User: The target is a reverse transcriptase domain-containing protein from Thiolapillus sp.

Target sequence: MNDVLHALDNGDVSLLTLLDLSAAFDTIDHNILLQRLEHLYGISGTPLNWFRSYLSNRTQTVIINNKLSQPSMLNFGVPQGSVLGPILFILYTKPLTTLIRQHSISNQSFADDTQLYNSCRPDQIDASVQSMQDCISDVKTWMTANKLKLNDDKTESLLIASNRTHFPNPPPISIHIGNTDIPFSSQA

Starting minibinder: MTLEEGKEQLEQIYAELARAEAELLRTAGGNMSDEDRRMLSEIRAEMAAPAALIRILEPEIAEEQ

The two are predicted to dock like this:
């Protein structure tokens, strides 16, 4: 939001697209995750085998019998899934952040949603919308390759400008995403 | 959750496992049974995953700064 306020103060136009990633950790592809942990993050050997087992069986509690003087410390089942799931999802989707940055578009993840942001001068709005469309097309291709799904029905796009902003040509009223034209919302 | 919050939780999990490792080594002394060796191996395998993730998250957190 601060970037939008700064753009308004400068007489610039903000373009914001809200993508609904319906993917949660439980829906990611385990083989892609394991390959990414190994090849992108350099995890191998014992920890990689542990993740393989974790994703297959989901039994992660170490049961220490009564040989320890404080066995209740380890019978306290810290649900590693509540910690690991969000972390692994962030690591799984990290290449998406890089892909978006290659379009010179900012992104911010919020829970399962992704906000794509760009600003421009009013006379550059057609190029900015085209850049956003190209970015989203690459995002959808990446999502399909990574077996994740965008919820197109919940995609929203906003064109935000001061009422004093002069557009040399009429600005576009919609953004084309996939096979769908999504009209810009007037207010979110 | 933030990457920083996730790393802190992983550090807590690692610390719990490290305490279990230390307690097993203390109670077994120098005469570890086969069961003691198996338990130690399982604890150490369990520790490897959070240790690996902590190592990965450190540069990612630094880049967010």
């Amino acid at each position: 939001m601060n970037d939008v306020l700064h753009a308004l103060d400068n007489g610039d136009v903000s373009l914001l697209t809200l993508l609904d990633l319906s993917a949660a950790f439980d829906t990611i592809d385990h083989n892609i995750l394991l390959q990414r942990l190994e090849h992108l993050y350099g995890i191998s050997g014992t920890p990689l085998n542990w993740f393989r087992s974790y994703l297959s069986n989901r039994t992660q509690t170490v049961i220490i019998n009564n040989k320890l003087s404080q066995p209740s410390m380890l019978n306290f089942g810290v649900p590693q899934g509540s910690v690991l799931g969000p972390i692994l999802f962030i690591l799984y989707t990290k290449p998406l952040t890089t892909l978006i940055r290659q379009h010179s578009i900012s992104n911010q993840s919020f829970a399962d949603d992704t906000q794509l942001y760009n600003s421009c001068r009013p006379d550059q709005i057609d190029a900015s919308v085209q850049s956003m469309q190209d970015c989203i097309s690459d995002v959808k291709t990446w999502m399909t390759a990574n077996k994740l799904k965008l919820n197109d029905d919940k995609t929203e796009s906003l064109l935000i400008a001061s009422n004093r902003t002069h557009f040399p040509n009429p600005p576009p009223i919609s953004i084309h995403i996939g096979n769908t034209d999504i009209p810009f919302s007037s207010q979110a | 959750m933030t990457l920083e919050e996730g790393k802190e939780q992983l550090e807590q999990i690692y610390a719990e496992l490290a305490r279990a490792e230390a307690e097993l080594l203390r109670t077994a002394g120098g005469n570890m049974s086969d069961e003691d060796r198996r338990m130690l191996s399982e604890i150490r395998a369990e520790m490897a995953a959070p240790a690996a993730l902590i190592r990965i998250l450190e540069p990612e957190i630094a880049e967010e700064q």

Advisor: All the structures and outcomes discussed here are model predictions, not experimental measurements.

User: What does A20W/A48S do to the binder?

Advisor: It is predicted to improve binding, and this mutant becomes the incumbent. In the binder's first helix, A20 only grazes target L68, whereas W20 lies against S72, M73 and L74. In the second helix, S48 keeps target P47 but gives up T46, and binder E46 loses its hydrogen bond to target W50. The broad indole ring plausibly helps by covering surface that alanine cannot reach, though the two changes are not separated.

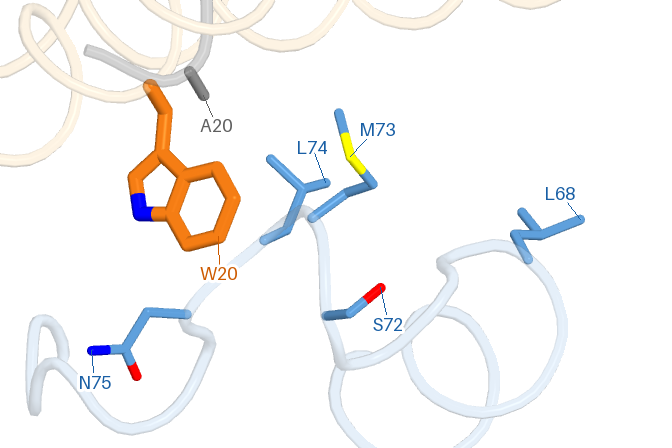
A20W beside target L68, S72, M73 and L74, with the old side chain gray, the new one orange and target residues blue. Only one of the repeated predictions is pictured each time, with dashes for its possible hydrogen bonds; some don't hold up in repeat predictions, and the text doesn't count them.

User: And A49G/L53V on that background?

Advisor: Predicted affinity falls sharply, so the incumbent stays. In the second helix, A49 rests on target W50 and F51, which G49 hardly reaches. V53 still meets F51, as L53 does. Binder M1 gains target I87 and the E46 hydrogen bond returns, without making up the loss. Smaller side chains probably fill this aromatic patch less well, and both glycine and valine favor a helix less than the residues they replace.

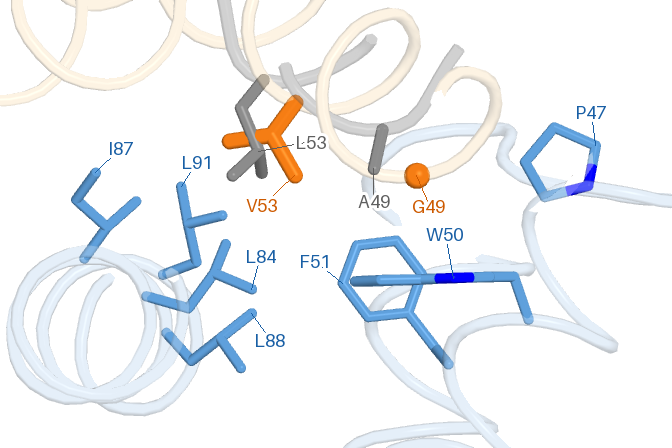
A49G/L53V near target W50, F51, L84 and I87.

User: How does L53N/L57V fare?

Advisor: It scores far below the incumbent. Binder L53 and L57 normally sit on target F51 and I87, respectively. The mutant has no reliable pose, so its contacts cannot be read. A polar amide and a shortened side chain are likely poor partners for that hydrophobic surface.

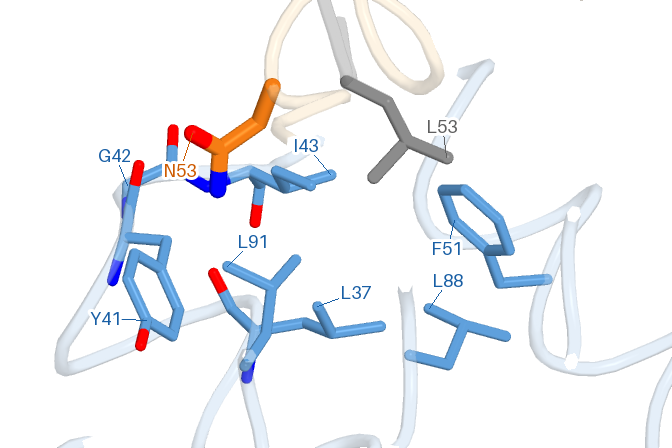
L53N laid onto the earlier design's pose, near target Y41, I43, F51 and L91.

User: What about G6R/I56V?

Advisor: This mutant is superior by the score and takes over as the incumbent, keeping W20 and S48. G6, in the first helix, only brushes target V83 and I87, while R6 packs against P86 and I87. V56 retains the isoleucine's partners, target Y41, I43 and L91. The binder shifts, and its I13 and E46 lose contact with target Q80. Arginine's long aliphatic stem may add packing and steady the helix, but the valine could contribute too.

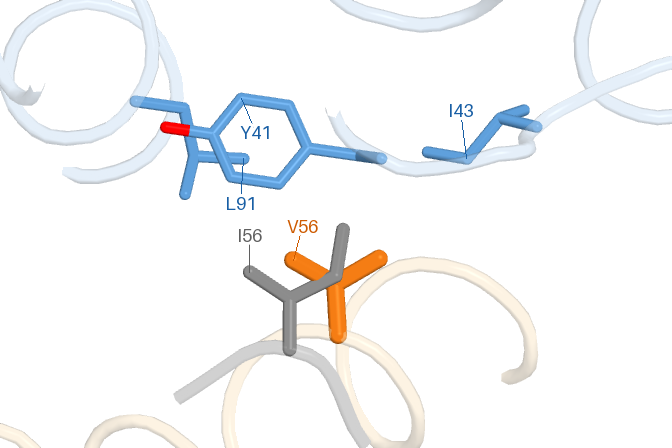
I56V beside target Y41, I43 and L91.

User: What happens with W20Y/E35Y?

Advisor: Predicted affinity is essentially unchanged, so neither change is kept. In the incumbent's pose, W20 lies on target loop residues Q70 and P71; Y20 meets F76 instead. Binder E35 has no steady partner, and Y35 just skims target K67. The pose moves, restoring the contacts of I13 and E46 with target Q80. This loop region seems to accept either aromatic ring.

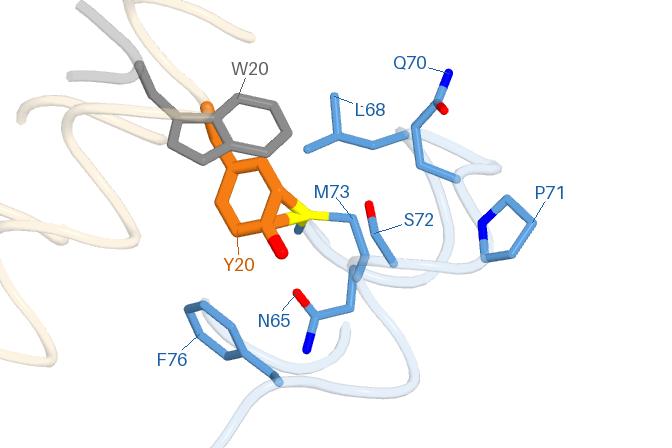
W20Y near target Q70, P71 and F76.

User: And E46D/A52M?

Advisor: The pair is predicted to impair binding. Binder E46 packs on target W50 and S72, whereas the shorter D46 hydrogen-bonds to W50 and touches M73. M52 has the same partners as A52, target I43 and P47, and the pose shifts. Methionine may be too bulky for a spot that alanine already fills, though either change could be responsible.

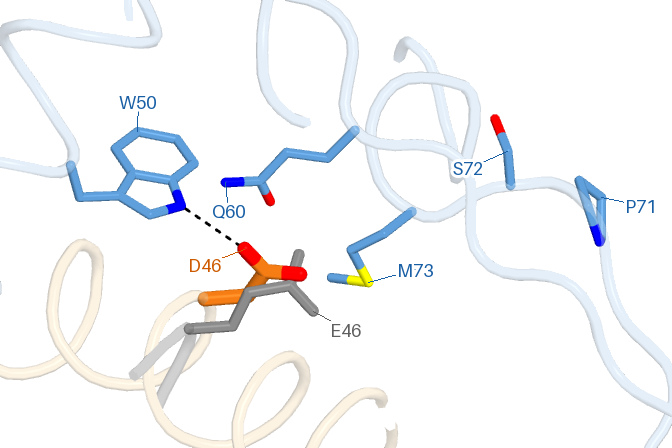
E46D near target W50, S72 and M73.

User: What does A45P/E60H do?

Advisor: It scores about level with the incumbent and is not adopted. Binder A45 lightly touches target T46 and W50, while P45 settles on T46. H60 still packs against target K94, but the salt bridges from binder E60 and E63 to that lysine disappear. The pose shifts and I13 regains target Q80. The charge pairing may be dispensable, or the new packing may offset its loss.

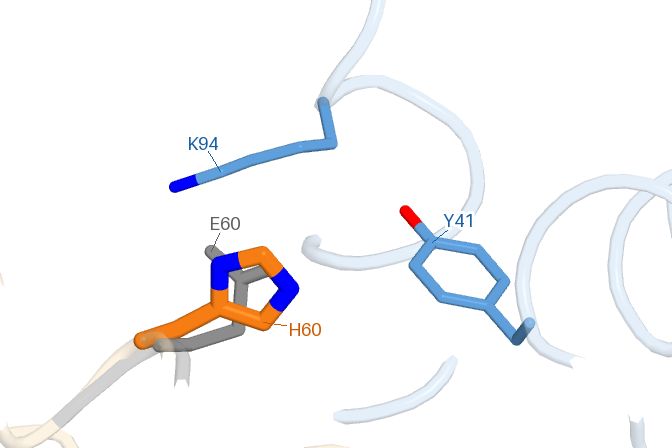
E60H beside target Y41 and K94.

User: How about I13E/S48A?

Advisor: That mutant is inferior by the score. I13, in the first helix, packs on target M73 and V83, and E13 exchanges them for Q80. Restoring alanine at binder position 48 recovers target T46 alongside P47. Putting a carboxylate where isoleucine covers nonpolar side chains is a likely cost, although losing the serine may also matter.

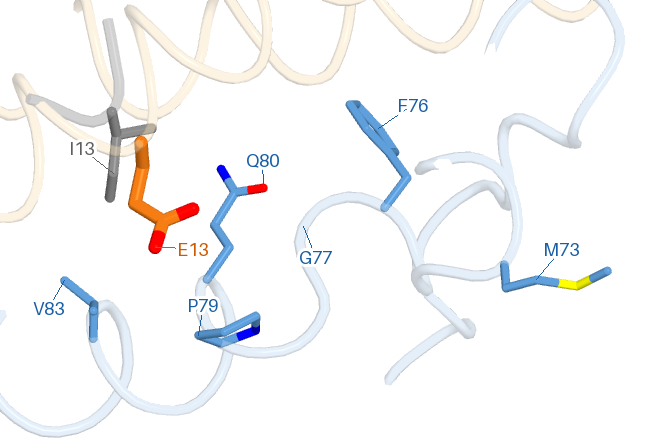
I13E near target M73, Q80 and V83.

User: What comes of L10W/M39A?

Advisor: Predicted affinity drops steeply. Binder L10 rests on target I87, and W10 spreads across V83, L84 and I87. However, binder I13 loses V83 and E46 loses its packing on target W50. A39 also gives up the methionine's contact with target I64. The large ring may gain its contacts by displacing its neighbors.

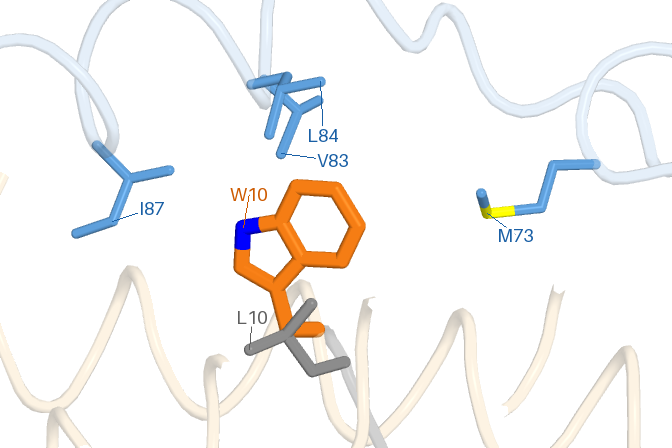
L10W beside target V83, L84 and I87.

User: And E46D paired with M39F?

Advisor: The score hardly moves, and the incumbent stands. Binder F39 has no steady partner in place of target I64. D46 again hydrogen-bonds to target W50, now touching L74 rather than the glutamate's S72. Since aspartate and the loss of I64 are tolerated here, A52M and L10W become the likelier culprits in their respective mutants.

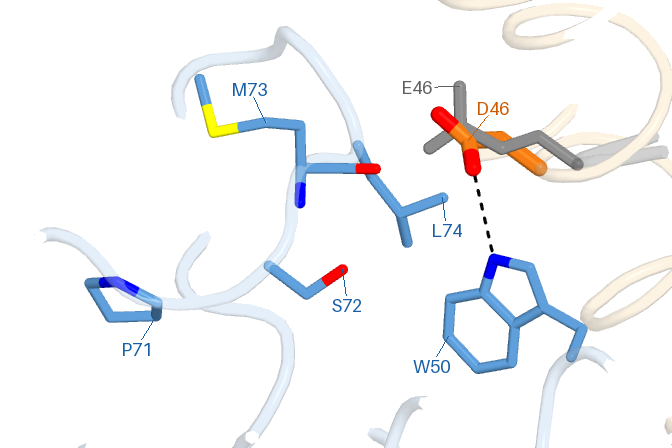
E46D near target W50, S72 and L74.

User: What does M39L/A49M give?

Advisor: Predicted affinity stays about the same, so the changes are not carried forward. Binder L39 meets target L68 instead of I64. M49 keeps the alanine's hold on target W50 and F51 and extends to L84. There appears to be room for a flexible hydrophobic side chain here, without a clear reward.

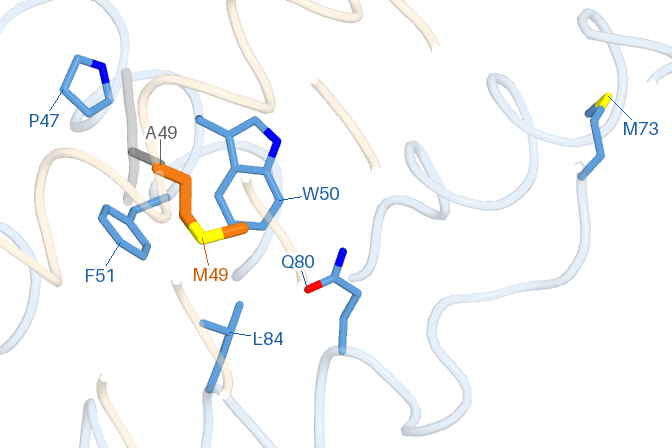
A49M among target W50, F51 and L84.

User: What about E46L/E60F?

Advisor: It scores below the incumbent. Binder L46 stays on target W50 and trades S72 for F76. F60 packs against target Y41, L91 and K94 but cannot form the glutamate's salt bridge. That bridge is also absent with H60, at no net cost, so its loss is an incomplete explanation. Either site may prefer a polar side chain, but the contacts do not settle it.

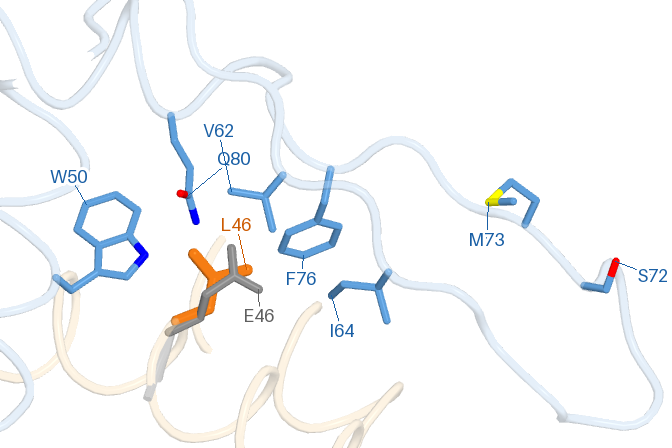
E46L near target W50, S72 and F76.

User: How does E46P/S48Q compare?

Advisor: It is far inferior by the score. Binder P46 retains target W50 but loses S72. Q48 adds target T46 to the serine's P47 contact, while binder A52 comes away from P47. Proline lacks the backbone NH that a helix uses for hydrogen bonding and may distort this stretch, and the longer glutamine may crowd the target.

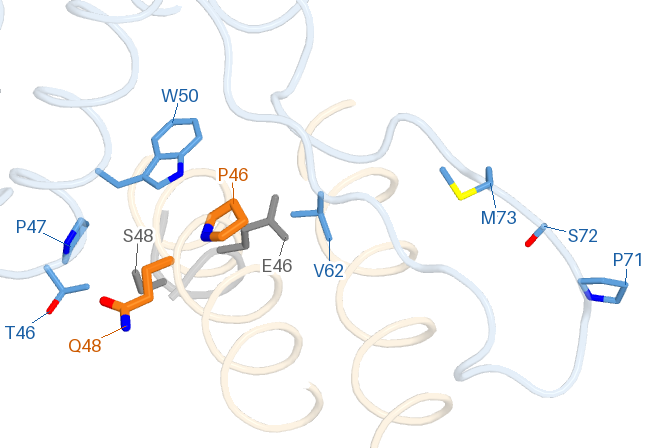
E46P/S48Q beside target T46, P47 and W50.

User: And L10Y/I13L?

Advisor: These changes are predicted to impair binding severely. Y10 keeps the leucine's partner, target I87, adds V83 and L84, and hydrogen-bonds to the V83 backbone. Yet L13 leaves target M73 and V83 for P79, and binder Q9 loses V83 too. As with tryptophan, a ring at position 10 seems to unsettle the neighboring packing, though leucine's different branching at 13 could share the blame.

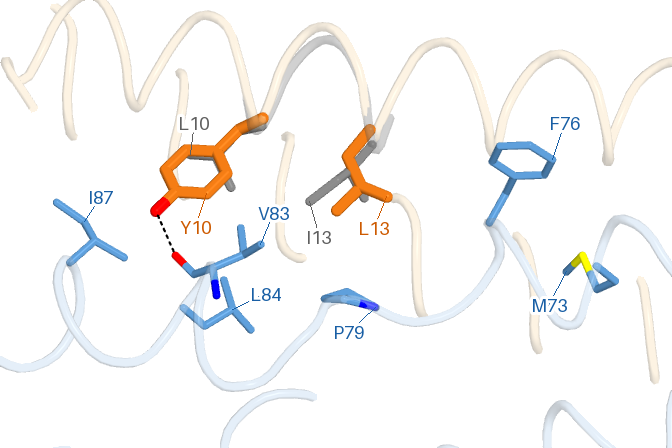
L10Y/I13L near target M73, P79, V83, L84 and I87.

User: What happens with E16I/A52Y?

Advisor: Predicted affinity falls a long way. In the incumbent, E16 of the first helix lies on target F76, and A52 tucks against I43 and P47. The mutant cannot be placed with confidence, so any explanation is tentative. Together with A52M, it suggests little room at position 52, although an effect of E16I cannot be excluded.

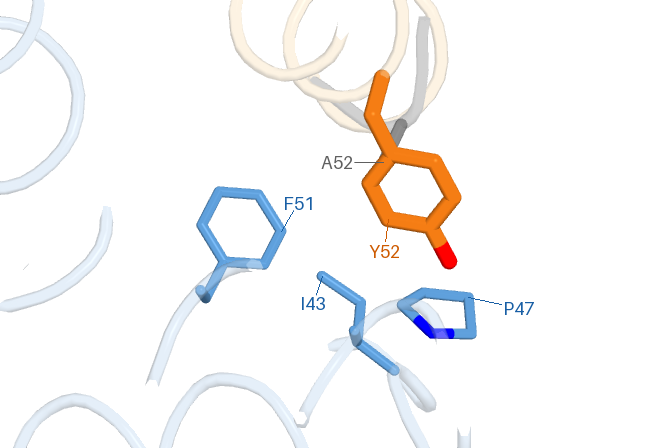
A52Y beside target I43, P47 and F51.

User: What does W20H/E63Q do?

Advisor: It scores much like the incumbent, which is retained. The pose shifts, and neither new side chain has a steady partner: H20 lets go of target Q70 and P71, and Q63 lacks the salt bridge to target K94. Those contacts therefore look optional in this background, which cautions against crediting the earlier gain to W20 alone.

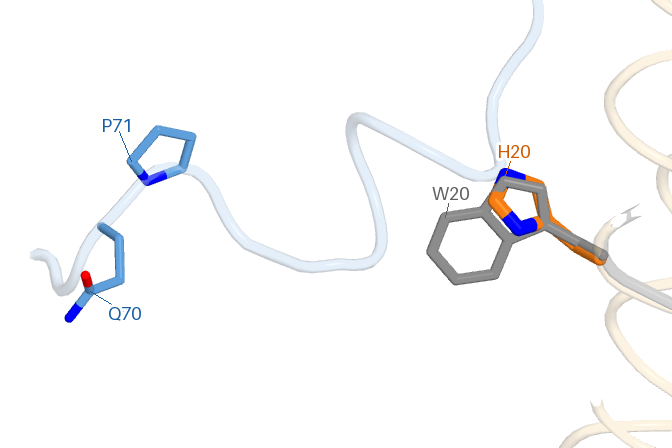
W20H near target Q70 and P71.

User: And E46T/S48R?

Advisor: The mutant scores far below the incumbent. Binder T46 packs on and hydrogen-bonds to target W50 but loses S72. R48 reaches target T46 as well as P47, and the pose shifts. As with glutamine, a long side chain at 48 may be hard to accommodate. Both mutants also put a poor helix former at 46, however, so the cause remains open.

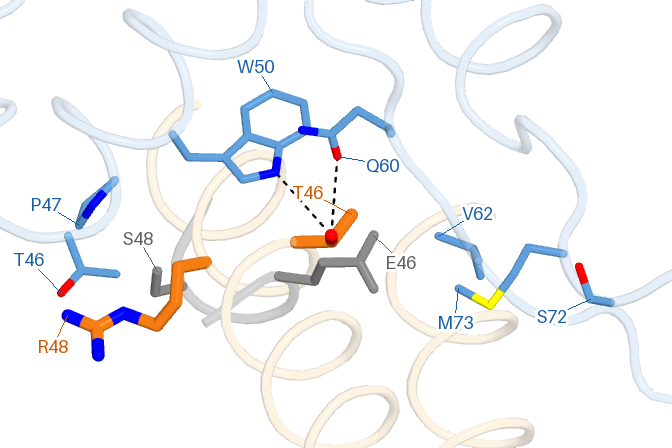
E46T/S48R beside target T46, P47 and W50.

User: Which design is best overall?

Advisor: The one carrying G6R/A20W/A48S/I56V. It scores far above the starting design, and its interface is predicted with confidence.

Final sequence: MTLEERKEQLEQIYAELARWEAELLRTAGGNMSDEDRRMLSEIRAEMSAPAALIRVLEPEIAEEQ

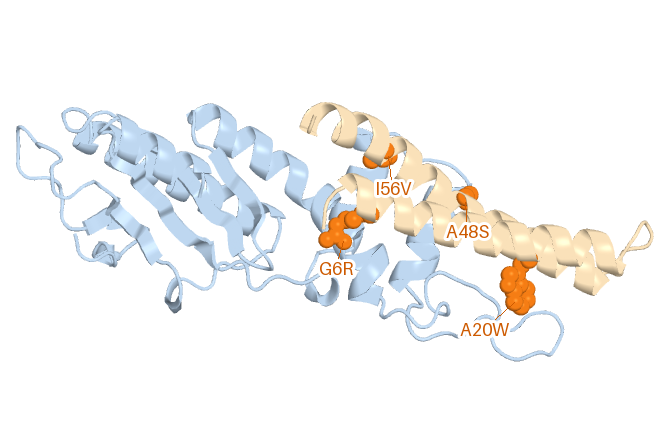
The final complex, with the target pale blue, the binder pale orange and the side chains that differ from the start as orange spheres.

User: What does this target want from a binder?

Advisor: The predictions favor closely fitted, mostly nonpolar packing from both helices, though the paired changes leave each position's role an inference. On the first helix, they favor binder L10 on target I87 and I13 on M73 and V83, with R6 reaching P86 and I87. On the second, they favor alanine or methionine at 49 against target W50 and F51, leucines at 53 and 57 over F51 and I87, and valine at 56 against Y41, I43 and L91. Small side chains suit binder positions 48 and 52 beside target P47, and glutamate or aspartate suits 46 beside target W50.

Binder positions 20 and 39 accept several side chains, and the salt bridges to target K94 appear optional. The predictions disfavor aromatic rings at 10, charge at 13, bulk at 48 or 52, proline or threonine at 46, glycine at 49, and shorter or polar replacements for the leucines at 53 and 57. Added contacts often come with lower predicted affinity when the surrounding packing is disturbed.